# Fitting a two-helix minibinder to a DUF6155 protein

The target is a DUF6155 family protein from Prevotellaceae, possibly a single domain of it: MSKATVKKLLRSMSKEDIIEMVIEMYDARKEAKEYLEYYANPNENGKLEEYKDIICAEFYPEGRRLPKARLSVCRKAVADFKKLKPSADALAELMLSYMENAIEFTHDFGDMSEQYYVSVEGNFAKTVEFIAKNGLWEKFDKRLQQCVSWASVCGYGFADGIDDIYEEARHRIVGE

The binder starts as these 63 residues: MSEADRELEQWFNYLEKAFDRLIEKAKAGKLSEEEVERKARIFSRWAKNAIERYLERKRRERR

Structure prediction before any mutation:
């Protein structure tokens, strides 16, 4: 059974029949119930805070914890939030929060792996492009500049890569 | 050398570099006084946490 087969079935059903099927799913699965309740009464700010806390804890944990800096955990947090179809503003906030934490962390500690720098640079490009595409540049520009500043003293290729990504986008938006 | 010993050494190697970078930035005037104090507080907390983790692991290993 594929997504296409399920879509064909749904398109053949009345609205009332689809509602009944969705309610059956709501009753049958805890995960479906939680997902549908979010769509019925979204708490975008609560979810955003939850995912920001997950990311922050990887780099600057509170209490008795030590940082683990697991980029895969952070990417998953962004991907999971994206699945909830948040506003562009909220998604940009989470994406940039990830970049700020990861870049500040290597600014403080240095000596990250090549894989760390390659992954963070790739995600910075995605973040900058998303902010630019969604008309959010003025809101987030100062924080993007902070990321460039933190990166400027990092490994030679990372500093140049982050700066190039930022400046290319800024030129497209600000000036010719 | 135990796994606990290696972990402790790794953490203090990271923290030594972090403090060196903090001191360099402070001497160069690249950080505000408040930011220097904040980072020093964070790094000191991590040093304490690393030692506490180490001591807990060594206690378990002794028995």
């Amino acid at each position: 059974m594929s997504k296409a087969t399920v879509k064909k079935l749904l398109r053949s059903m009345s609205k009332e029949d689809i509602i009944e099927m969705v309610i059956e799913m709501y009753d049958a699965r805890k995960e479906a119930k939680e997902y549908l309740e979010y769509y019925a009464n979204p708490n975008e700010n609560g979810k955003l805070e939850e995912y920001k806390d997950i990311i922050c804890a990887e780099f600057y944990p509170e209490g008795r914890r030590l940082p683990k800096a697991r980029l895969s955990v952070c990417r998953k947090a962004v991907a999971d939030f994206k699945k909830l179809k948040p506003s562009a503003d909220a998604l940009a906030e989470l994406m940039l929060s990830y970049m700020e934490n990861a870049i500040e962390f290597t600014h403080d500690f240095g000596d990250m792996s090549e894989q760390y720098y390659v992954s963070v640079e790739g995600n910075f490009a995605k973040t900058v492009e998303f902010i630019a595409k969604n008309g959010l540049w003025e809101k987030f520009d100062k924080r993007l500049q902070q990321c460039v500043s933190w990166a400027s003293v990092c490994g030679y290729g990372f500093a140049d890569g982050i700066d190039d990504i930022y400046e290319e986008a800024r030129h497209r938006i600000v000036g010719e | 050398m135990s796994e606990a010993d290696r972990e402790l050494e790794q953490w203090f190697n990271y923290l030594e570099k972090a403090f060196d970078r903090l001191i360099e930035k402070a001497k160069a005037g690249k950080l505000s006084e408040e930011e220097v104090e904040r980072k020093a507080r964070i790094f000191s907390r991590w040093a304490k946490n690393a030692i506490e983790r180490y001591l807990e692991r060594k206690r378990r290993e002794r028995r």

The site on the target combines a loop, Tyr60 to Lys68, with a stretch where His107 and Phe109 sit among the acidic Glu104, Asp108 and Asp111. All structures and binding effects here are computed, not measured. Each round makes substitutions in the binder and is compared with the reference, the best design so far.

## Around the target's Phe109

Round 1. What does A18P/R45M, one substitution in each helix, do?

Prediction: The modelled interaction gets weaker, and the start remains the reference. Binder Ala18 rests against target Phe109, and binder Arg45 hydrogen-bonds to the target's Pro61 backbone. The variant cannot be placed reliably. Proline may distort the first helix, but the substitutions are not tested separately.

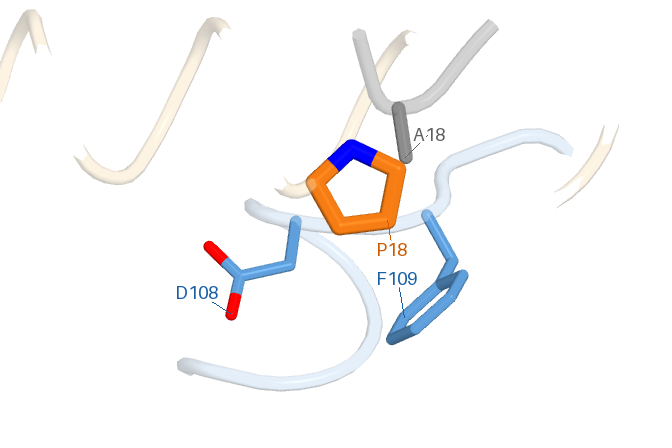
A18P beside target Asp108 and Phe109, with the old side chain gray, the new one orange and target residues blue. The close-ups each come from a single predicted structure, whose polar contacts are dashed; the text follows the consensus of the predictions, so the two can differ.

Round 2. How does W46L, in the second helix, fare?

Prediction: It is predicted to strengthen binding and becomes the reference. Tryptophan contacts the target's Tyr60, Leu66, Pro67 and Phe109; leucine keeps only Pro67 and Phe109. The smaller hydrophobic group may fit more easily, though the contacts alone do not explain the gain.

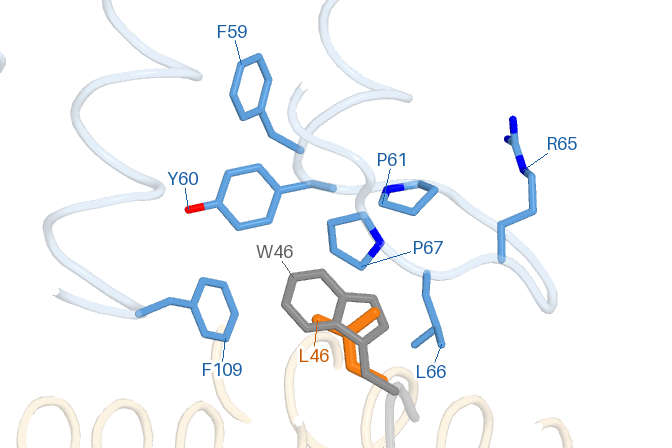
W46L among target Tyr60, Leu66, Pro67 and Phe109.

Round 3. What about R38Q/K39R/F43H, in the same helix?

Prediction: Predicted affinity decreases sharply, so the set is dropped. The binder's Arg38 and Lys39 form salt bridges with target Glu104, Lys39 also pairs with target Asp108, and binder Phe43 lies against target Asp108 and Phe109. No dependable complex emerges, plausibly because positive charge and hydrophobic surface both shrink.

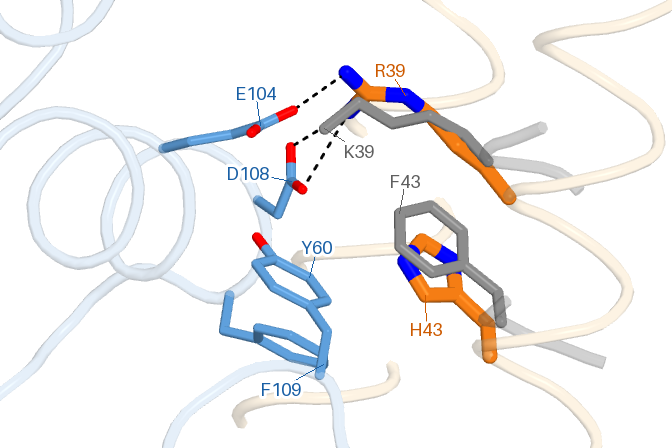
K39R/F43H near target Glu104, Asp108 and Phe109.

Round 4. What follows from A18G alone?

Prediction: It is disfavored by the calculation, and alanine stays. Glycine only grazes target Asp108 and Phe109. It lacks the methyl group that meets the Phe109 ring, and its flexibility may loosen the helix.

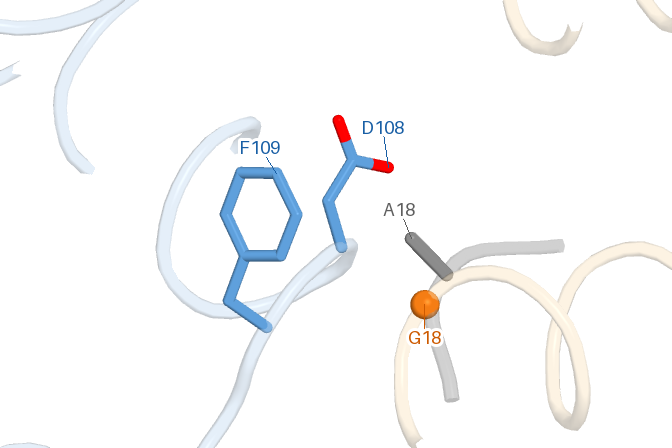
A18G beside target Asp108 and Phe109.

Round 5. How does Y14F/K25N/R45V, spanning both helices, compare?

Prediction: It is predicted to weaken binding and is set aside. Binder Phe14 keeps target Phe109 and adds Met112, while binder Asn25 preserves a hydrogen bond to target His107. Valine cannot replace arginine's hydrogen bond to the target's Pro61 backbone, one possible cause of the decline.

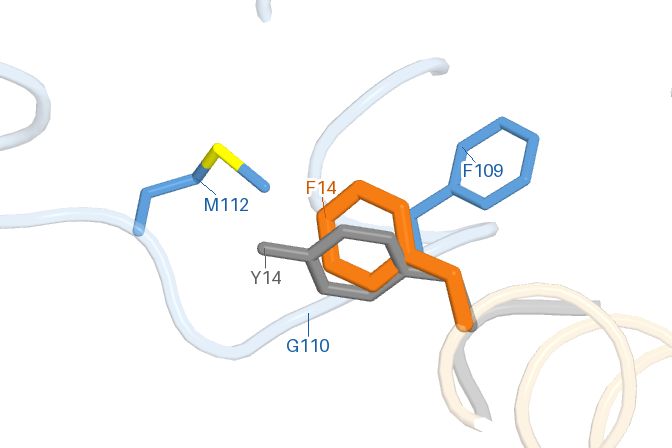
Y14F near target Phe109 and Met112.

Round 6. And A18V?

Prediction: The modelled interaction gets much weaker, so alanine stays again. Where alanine sits against target Phe109, valine yields no trustworthy placement. Taken with glycine and proline, this suggests a tight space suited to a small, helix-friendly side chain.

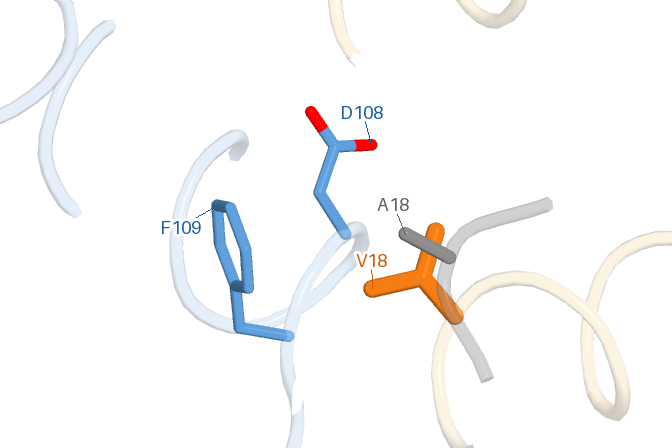
A18V beside target Asp108 and Phe109.

## The target's His107 to Asp111 edge

Round 7. What does K17A do in the first helix?

Prediction: It is predicted to be harmless, without displacing the reference. The salt bridge to target Asp111 disappears, and alanine merely brushes target Asp108. Binder Arg21 gains a hydrogen bond to that residue's backbone, which may compensate; salt bridges exposed to water also often contribute little.

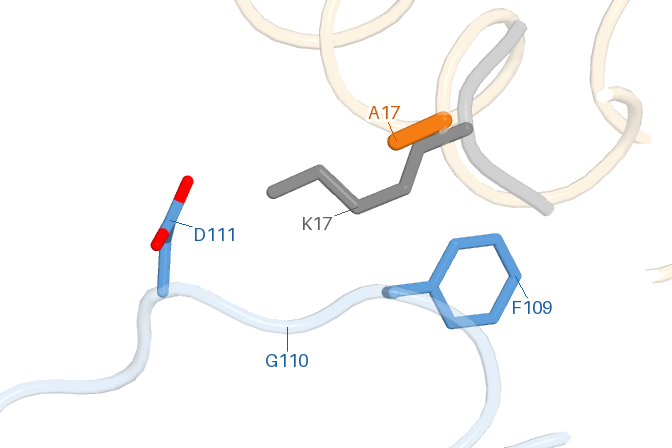
K17A near target Gly110 and Asp111.

Round 8. What happens with K17Y/A18V/K39I?

Prediction: The set is strongly disfavored by the calculation and discarded. The lysines' salt bridges to target Glu104, Asp108 and Asp111 become impossible, and the binder's position is uncertain. A18V alone produces a large drop, so this says little about its companions.

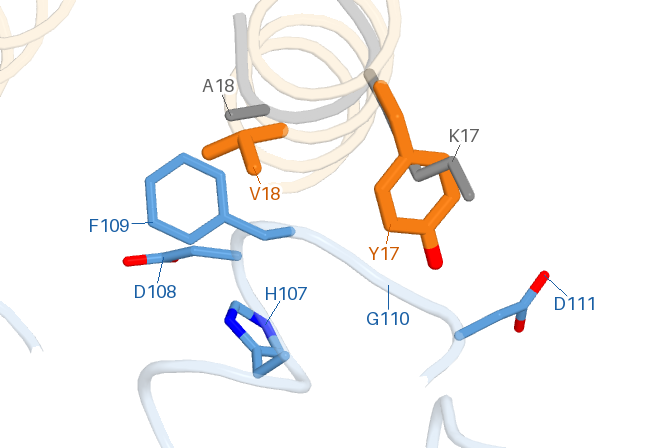
K17Y/A18V overlaid on the earlier design's pose, near target Asp108, Phe109 and Asp111.

Round 9. Where does K17Q/R21L/L46M lead?

Prediction: Predicted affinity is about unchanged, and the reference stands. Glutamine gives up the bridge to target Asp111, leucine leans on target His107 instead of bonding to its backbone, and methionine keeps target Pro67 and Phe109. New contacts, including a salt bridge from binder Arg45 to target Glu62, may offset the losses.

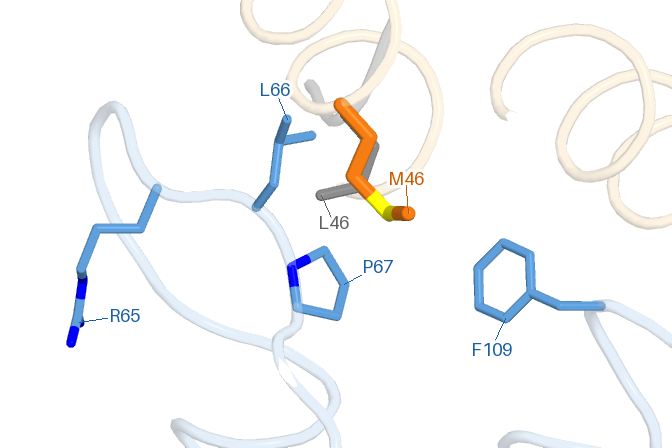
L46M near target Pro67 and Phe109.

Round 10. What of K17Y/R21L/A50R?

Prediction: It is predicted to be very harmful and is not kept. The side chains bonding to target Asp111 and His107 go, and no clear binding arrangement remains. Round 9 tolerates those losses, so suspicion falls on the bulk of the tyrosine or of binder Arg50, which replaces an alanine just reaching target Leu66.

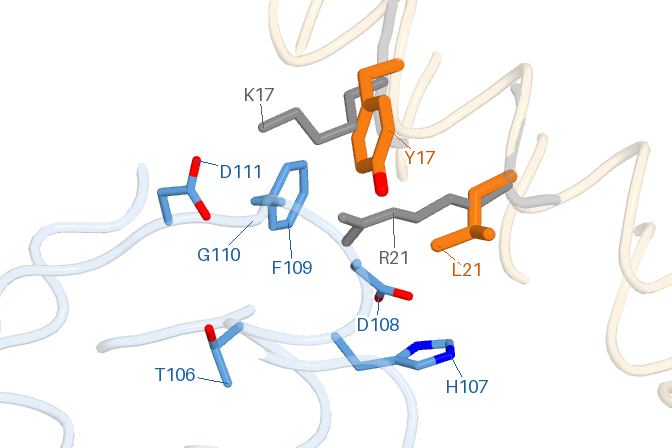
K17Y/R21L overlaid on the earlier design's pose, near target His107 and Asp111.

Round 11. How does E3D/K17N/K25Y, all in the first helix, turn out?

Prediction: Predicted affinity increases, giving a new reference. Binder Tyr25 hydrogen-bonds to target His107 as lysine did, and also packs against it. Binder Asn17 loses the bridge to target Asp111, and position 3 still lacks a steady contact. Elsewhere, binder Arg21 settles against target His107 and Val153, and binder Ala18 bonds backbone to backbone with target Asp108. The added packing may help, but no substitution is isolated.

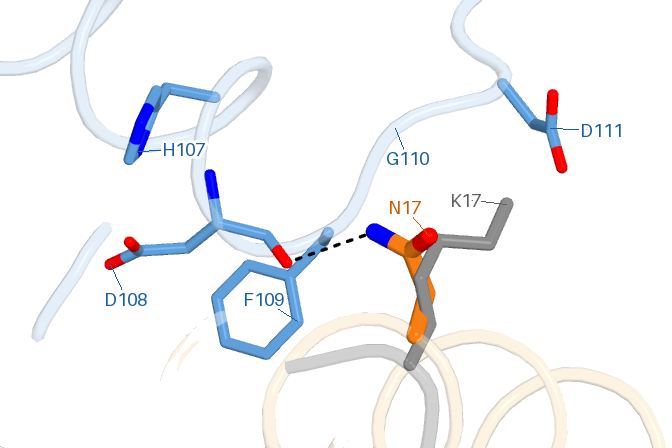
K17N near target Asp108, Phe109, Gly110 and Asp111.

Round 12. What comes of R21Q/K39V/R53Q?

Prediction: It is predicted to weaken binding greatly, so the reference holds. The replaced side chains meet the target at His107 and Val153, at Glu104 and Asp108, and at Leu66, respectively. The variant has no reliable placement. Lost positive charge near the acidic patch is a plausible contributor.

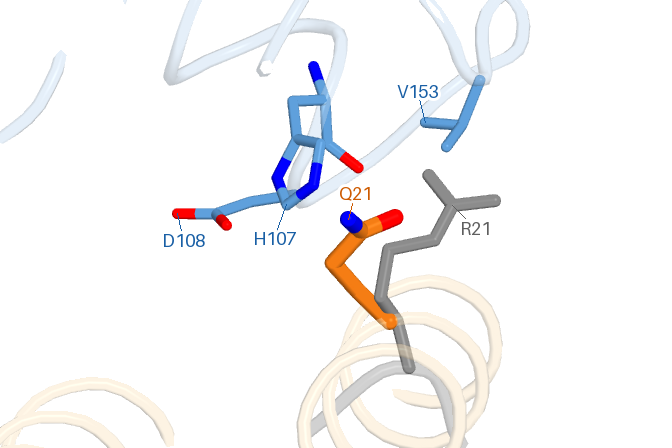
R21Q overlaid on the earlier design's pose, near target His107, Asp108 and Val153.

## Between the target's loop and Phe109

Round 13. What does L15F/Y25A/N49Q change?

Prediction: The modelled interaction stays about as strong, and the reference is retained. Binder Phe15 engages target Phe109 more fully than leucine, and binder Gln49 adds Pro61 to its backbone partners on the target, Gly63 and Arg65. However, alanine loses target His107, the binder shifts, and its Tyr14 leaves target Phe109 and Met112. Gains and losses may cancel.

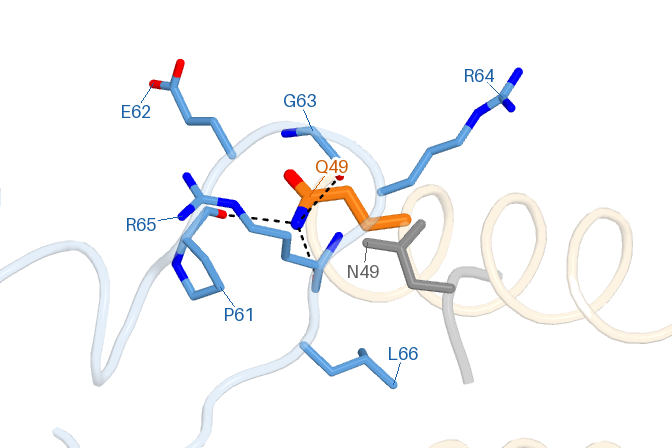
N49Q along target Pro61, Gly63 and Arg65.

Round 14. How about L15A/L46I/E52Q?

Prediction: Predicted affinity decreases, and the set is dropped. Isoleucine keeps target Pro67 and Phe109, but alanine loses a faint contact with Phe109, and neutral glutamine cannot form the salt bridge to target Arg64. Binder Tyr14 also loses its packing. Any of these losses could contribute.

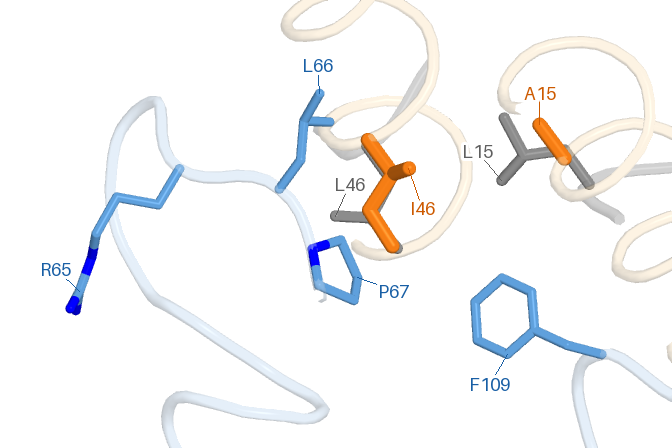
L15A/L46I near target Leu66, Pro67 and Phe109.

Round 15. What is the effect of Y14L/S32T?

Prediction: The pair is favored by the calculation and carried forward. Binder Leu14 keeps target Phe109 but releases Met112, while position 32, in the binder's loop, has no steady contact before or after. Binder Tyr25 gains the target's Val153 and His107 backbone, as binder Arg21 moves its packing to target Gly110. The first helix may simply seat better.

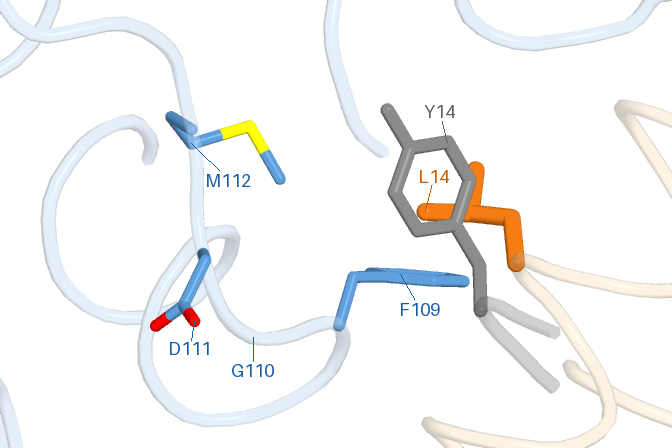
Y14L near target Phe109 and Met112.

Round 16. What does W11Y/F12M/L15F do in the first helix?

Prediction: The modelled interaction gets stronger, making this the reference. Binder Tyr11 keeps tryptophan's contacts with target Leu66 and Pro67 and adds a hydrogen bond to the Pro67 backbone. Binder Phe15 spans target Leu66, Pro67 and Phe109, where leucine only skimmed Phe109. Position 12 still has no steady contact, and binder Leu46 leaves Phe109. Both new rings plausibly help, though their shares are unknown.

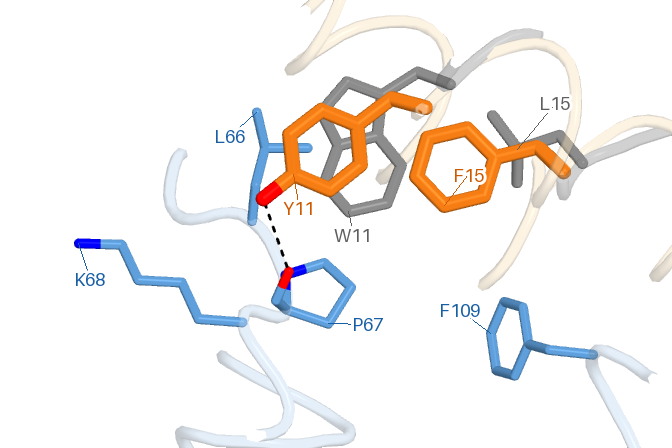
W11Y/L15F near target Leu66, Pro67 and Phe109.

## The whole interface

The best design carries E3D/W11Y/F12M/Y14L/L15F/K17N/K25Y/S32T/W46L and is strongly favored over the start by the calculation: MSDADRELEQYMNLFENAFDRLIEYAKAGKLTEEEVERKARIFSRLAKNAIERYLERKRRERR

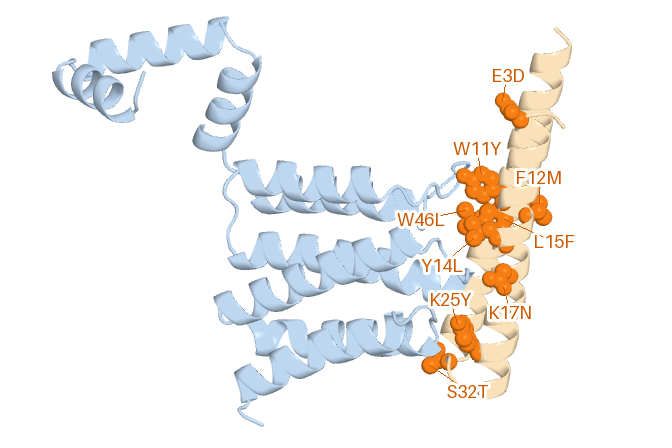
The final complex, with the target pale blue, the binder pale orange and side chains that differ from the start as orange spheres.

What does this target want? The predictions favor a hydrophobic center: binder Leu14, Phe15, Ala18 and Phe43 around target Phe109, with binder Tyr11, Phe15 and Leu46 against target Pro67. The clearest evidence supports alanine at 18 and leucine over tryptophan at 46.

Around that center, the favored design matches charges, with binder Arg38 and Lys39 facing the acidic patch and binder Glu52 and Glu56 facing target Arg64. Its Arg21 and Tyr25 donate hydrogen bonds to the target's His107 backbone, while its Arg45 and Asn49 do the same along the loop. These roles rest on modelled contacts and combined substitutions, so they are less certain.

The salt bridge from position 17 appears dispensable. The predictions argue against shrinking or enlarging Ala18 and, more tentatively, against replacing Lys39, neutralizing the other paired charges or putting a bulky side chain at position 50.